The target was cilia- and flagella-associated protein 20 from Bos taurus.

Target sequence: MFKNTFQSGFLSILYSIGSKPLQIWDKKVRNGHIKRITDNDIQSLVLEIEGTNVSTTYITCPADPKKTLGIKLPFLVMIIKNLKKYFTFEVQVLDDKNVRRRFRASNYQSTTRVKPFICTMPMRLDDGWNQIQFNLSDFTRRAYGTNYIETLRVQIHANCRIRRVYFSDRLYSEDELPAEFKLYLPVQNKAKQ

Starting minibinder sequence: GRLRFTRADRREYRREYRQMLRDIRRATRRFGRLVRAGRATEGKYLIFEDAIDEAEIAFLEFVRLLIERVAAR

Predicted starting complex, target first:
């Protein structure tokens, strides 16, 4: 989808504020929900993914299973809230050996397992809102001894709330982020006072 | 068009399929022991479910690469 586009700085694939936050995503729901709600901690709209079984309620990007993202930017950043329930996400990348590698992270795994096509790793979320930063080039090199080429697919399961999912060419500090990439909208938000 | 698999291709396919079945059986037995001991938890179930997925992903990705290789001949 993005393979033939210029890619530098930031590339957003999900933003909870907007008319169609899931425009490039497909969703699957079983015994759960995916809906936009107001989060009291940030007093703003977020996408909530909640379900009784992690594996059966999720969003996946691109929507078409025959397509791939083609995103070359090496940092995947997710702004997500811990719901104190089980949570999983997965990213599929292409490496320089032309092999598709899946990185799956969850809060119920205790050990990392590296297999030829999938690396499963533990991930702990802090209470509240988190900025999760994934250096896909580093993970690919460390897990497989190969070089990251591009991201093919991102899949996010229950249970979480999502503000934004984006890729970047490097890690940026909070002060460097454009206003629309920050967890709180800057300056004019005096309603908390 | 129809794909032409050699005897070596079919042997390779069968070997990987049997490996998937062994991995699934191992994961199923491990979780079954927890159930019988009264020690199964939702977290342990999710670990078991991940192990099944890992075995299936390994086989399906192998098959995809095999198909690409055969189609390129």

All structures and binding outcomes described here were computed, and none was measured.

## Mutant 1: Q19E/A58N

Q19, on binder helix 1, had no steady contact with the target, while A58, on helix 2, only grazed target F117. The pair of edits was predicted to strengthen binding greatly, and this mutant became the parent.

N58 lay against target K115 and F117 and hydrogen-bonded to the F117 backbone. E19 found no partner, but binder D23 gained a salt bridge to target K115. An amide side chain can form a hydrogen bond where a methyl cannot, so N58 offered a plausible explanation, although it was not tested alone.

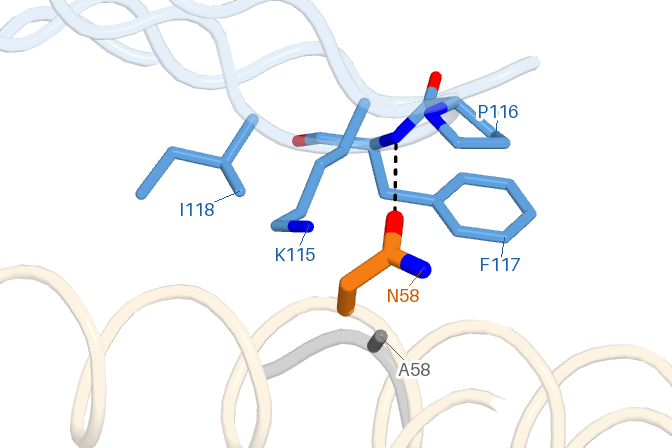
A58N beside target K115, P116, F117 and I118, with the old side chain gray, the new one orange and target residues blue. Dashes in these pictures mark polar contacts in a single prediction; the description keeps to bonds found in a majority of the models.

## Mutant 2: K44P/E49K

Both edits fell on helix 2, where K44 made no lasting target contact and E49 brushed target N53 and S55. The predicted effect was neutral, so the parent stayed.

P44 remained off the interface, and K49 just reached target S55. Binder N58 lost its packing against target F117. The tolerance of a charge reversal suggested that position 49 was peripheral.

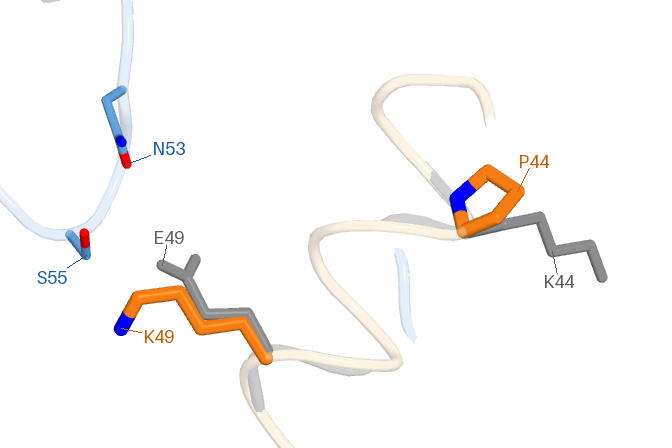
E49K and K44P, shown with target N53 and S55.

## Mutant 3: R7E/E19Q/N58A

This mutant undid the first pair of edits and also changed R7 on helix 1. Neither R7 nor E19 had a steady partner, whereas N58 engaged target K115 and F117. The combination was computed to be unfavorable and was dropped.

A58 again only skimmed target F117, without the backbone hydrogen bond, and binder D23 lost its bridge to target K115. This supported a role for N58, though the two charge changes may also have mattered.

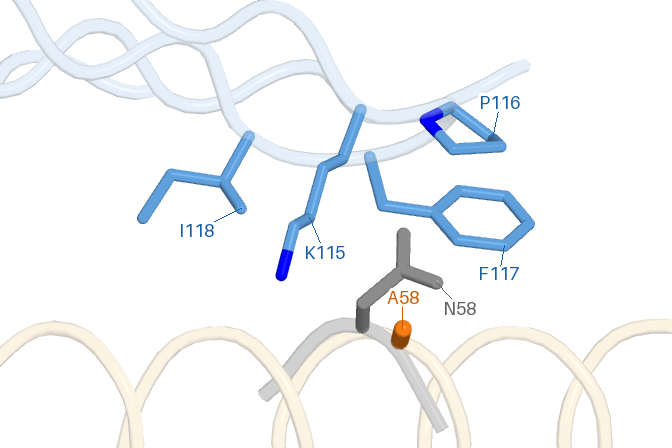
N58A near target K115, P116, F117 and I118.

## Mutant 4: E16Y/E49H/E54D

E16, on helix 1, had no stable target contact, and E49 lightly touched target N53 and S55. E54, on helix 2, formed a salt bridge with target R113, rested against K115, I118 and T120, and hydrogen-bonded to T120. The predicted effect was positive, and all three edits were carried forward.

Y16 settled against target F117, while H49 grazed target S55. The shorter D54 moved its salt bridge to target R104 and kept the T120 hydrogen bond. The added aromatic contact, the repositioned acid or both could have supplied the gain.

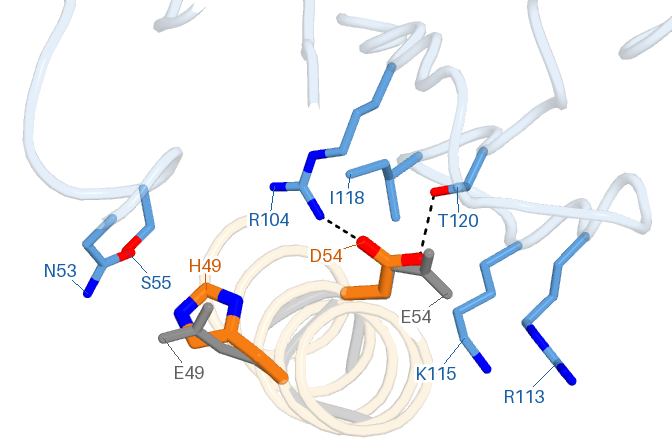
E54D and E49H with target S55, R104, R113, K115, I118 and T120.

## Mutant 5: I47Y/D50F

On helix 2, I47 and D50 both leaned on target Y108, and D50 hydrogen-bonded to target Y108 and Q109. Replacing them was predicted to weaken binding sharply, and the parent was retained.

Y47 met target Q109, and F50 spread across target V54, S55, T88, R104 and Y108. The hydrogen bonds of position 50 disappeared, as did the links from binder D53 to target R104 and from binder D54 to target T120. Broader packing apparently could not repay the loss of this polar network.

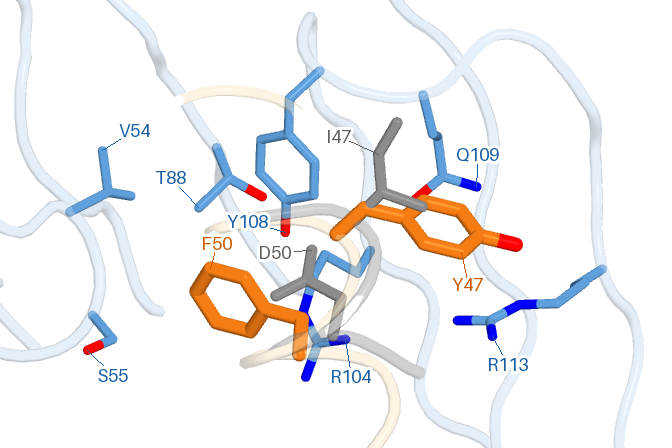
D50F and I47Y among target V54, S55, T88, R104, Y108 and Q109.

## Mutant 6: D23T/D54W/R64Y

D23, on helix 1, paired with target K115, and D54 engaged target R104, K115, I118 and T120. R64, on helix 2, lay against target R100 despite their like charges. This set was computed to be highly unfavorable and was discarded.

The binder could not be placed reliably, so no new contacts could be read. Removing two salt-bridging acids while adding a bulky tryptophan was a possible cause.

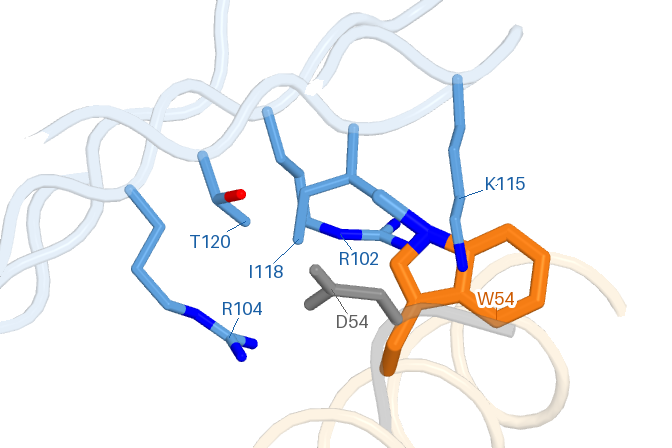
D54W with target R102, R104, K115, I118 and T120.

## Mutant 7: Y16R/D53F/E61Q

Y16 rested on target F117. On helix 2, D53 formed a salt bridge with target R104, and E61 touched target R100 and F117. The predicted effect was strongly negative, leaving the parent in place.

The model gave no trustworthy arrangement of the complex. Each edit made the binder more positive, which probably suited this arginine-rich target surface poorly.

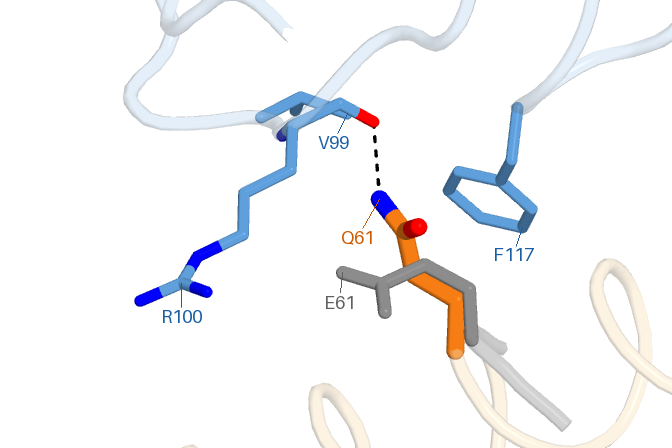
E61Q beside target V99, R100 and F117.

## Mutant 8: G43E/H49F/D54F

G43, on helix 2, made a backbone hydrogen bond to target Y86, and H49 barely reached target S55. D54 held its polar links to target R104 and T120. Together the edits were predicted to weaken binding, and none was kept.

E43 touched target Y86 without the hydrogen bond, F49 met target S55, and F54 covered target R113, K115, I118, C119 and T120. As in mutant 5, trading specific polar interactions for packing seemed a poor exchange.

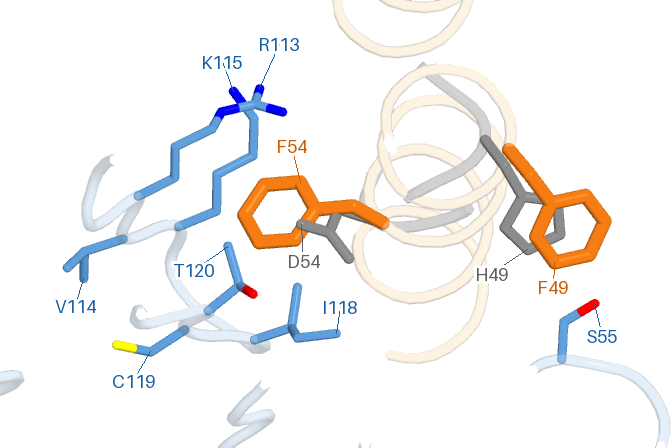
D54F and H49F with target S55, R113, K115, I118, C119 and T120.

## Mutant 9: H49Q/D54E/E68Q

H49 had only its glancing contact with target S55, D54 bridged to target R104, and E68, on helix 2, had no steady partner. Predicted binding was essentially unchanged, and the parent stood.

Q49 hydrogen-bonded to target S55, while E54 returned to target R113 and preserved the T120 hydrogen bond. Either acid thus seemed workable at position 54 in this setting, which indirectly suggested that Y16 had contributed to the gain in mutant 4.

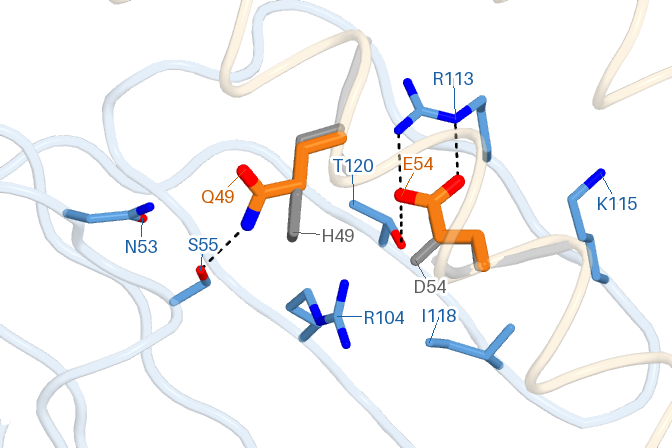
D54E and H49Q near target S55, R104, R113, I118 and T120.

## Mutant 10: D23E/D53E/N58D

D23 and D53 formed salt bridges with target K115 and R104, respectively. N58 contacted target K115 and F117, including the F117 backbone. These edits were computed to be unfavorable and were not adopted.

Both bridges survived, and D58 kept the backbone hydrogen bond while adding a bridge to target K115. However, E53 sat near the like charge of target E90, binder D54 lost its hydrogen bond to target T120, and binder F62 came away from target F117. These costs may have outweighed the extra bridge, but the contacts gave no clear answer.

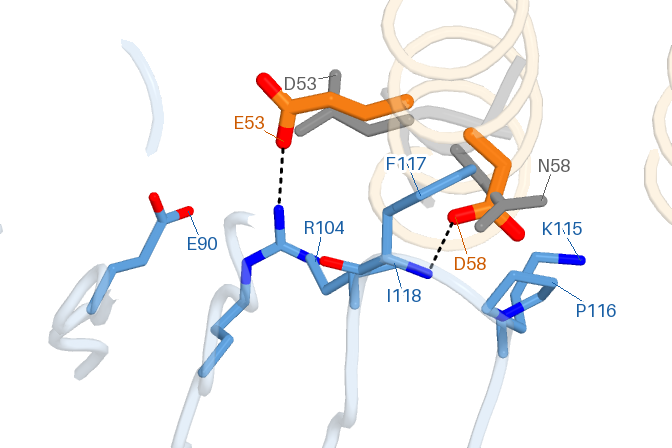
N58D and D53E with target E90, R104, K115 and F117.

## Mutant 11: L46F/D53Y/E61N

L46, on helix 2, nestled against target Y86 and Y108. D53 paired with target R104, and E61 lay along target R100 and F117. A large negative effect was predicted, so the parent remained.

F46 additionally reached target N53 and V54. Y53 hydrogen-bonded to target R102 but had no charge to offer target R104, and N61 lost touch with target R100. Binder D50 and D54 also lost their hydrogen bonds to target Q109 and T120, respectively. Removing acids and disturbing their neighbors was the likely cost.

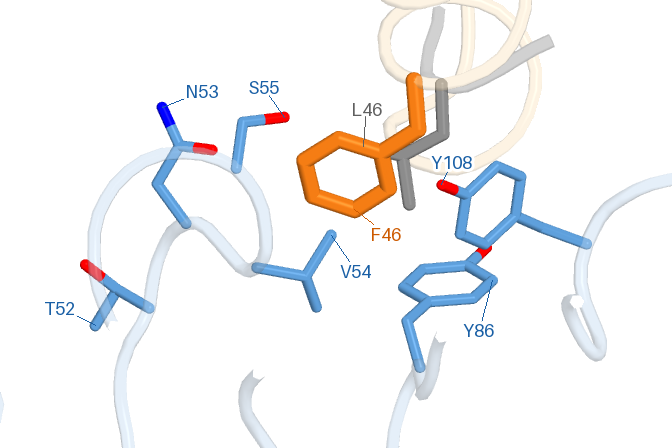
L46F among target N53, V54, Y86 and Y108.

## Mutant 12: A51E/E56F/L65V

Of these helix 2 residues, A51 and E56 had no persistent target contact, while L65 touched target F117. The combination was computed to be favorable and became the parent.

E51 lay against target R113, V65 stayed on target F117, and F56 had no steady partner. Binder Y16 also reached target P116. Placing an acid beside an arginine may have helped, as may a better fit around target F117, but the contributions were not separated.

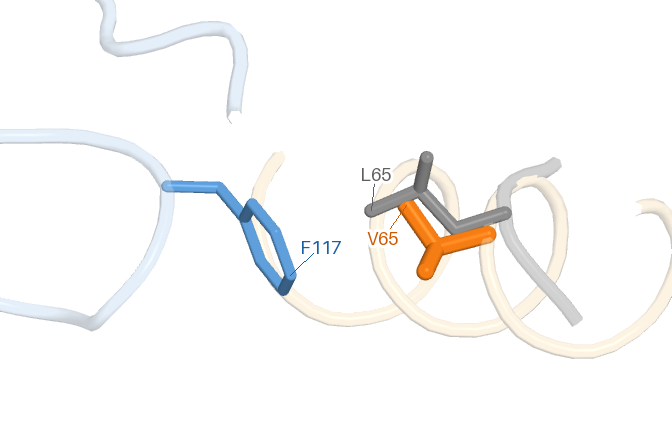
L65V next to target F117.

## Mutant 13: D50Y/R64F

D50 hydrogen-bonded to target Y108 and Q109, and R64 sat against the positively charged target R100. The two edits were predicted to weaken binding greatly and were left behind.

F64 kept its contact without the charge repulsion. Y50 pressed against target R104 and Y108 but made neither hydrogen bond, and binder D53 lost its bridge to target R104. Binder R26 and R30 also came near the like charge of target R113. The resemblance to mutant 5 suggested that a ring at position 50 disrupted the polar network.

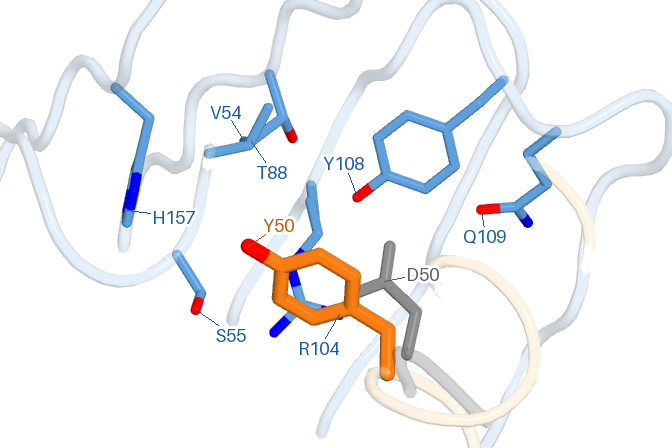
D50Y with target V54, S55, R104, Y108 and Q109.

## Mutant 14: L46S/D54E

L46 contacted target Y86 and Y108. In this parent, D54 bridged both target R104 and R113 and hydrogen-bonded to target T120. The predicted effect was negative, and the parent was kept.

S46 shifted to target N53 and V54, with a backbone hydrogen bond to target S55. Binder E42 and G43 lost their hold on target Y86, although binder I47 now touched it. E54 bridged target R113 and K115 but lacked the T120 hydrogen bond. Since D54E had been tolerated in mutant 9, losing the leucine was the likelier cause, though it was not isolated.

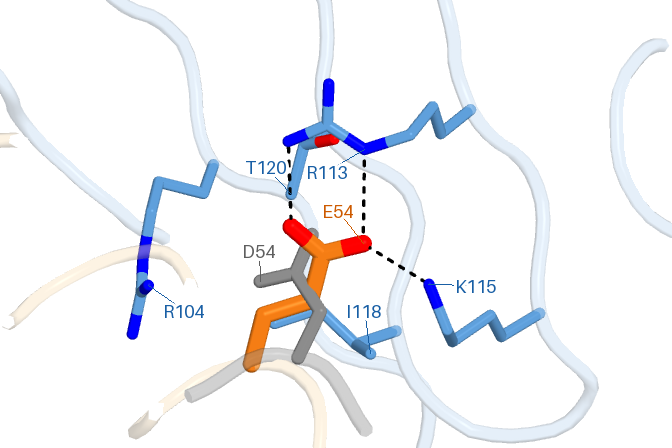
D54E among target R104, R113, K115, I118 and T120.

## What the predictions favored

The best design was mutant 12, which carried E16Y/Q19E/E49H/A51E/E54D/E56F/A58N/L65V and was predicted to bind far more strongly than the starting design.

Final sequence: GRLRFTRADRREYRRYYREMLRDIRRATRRFGRLVRAGRATEGKYLIFHDEIDDAFINFLEFVRVLIERVAAR

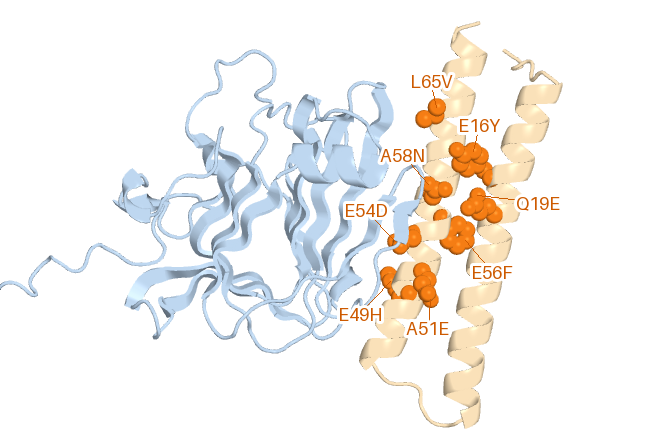
The final complex, with the target pale blue, the binder pale orange and side chains that differ from the start as orange spheres.

Because edits always came in groups, the preferences of single positions remained inferences. The predictions favored an acidic face on helix 2: D50 for hydrogen bonds to target Y108 and Q109, D53 for target R104, and an acid at position 54 for target T120 and the nearby arginines. Binder D23, E51 and E61 complemented target K115, R113 and R100, respectively.

Packing flanked this polar center. At one end, the favored designs kept the hydrophobic L46 and I47 against the target's Y86 and Y108 patch, with G43 supplying a backbone hydrogen bond. At the other, binder I57 met target R102 and I118, binder Y16, F62 and V65 surrounded target F117, and the amide of binder N58 bonded to that residue's backbone.

Binder position 49 tolerated varied side chains. The predictions disfavored combinations that put a small polar residue at position 46 or replaced N58 and, above all, those that exchanged an acid at position 50, 53 or 54 for an aromatic ring.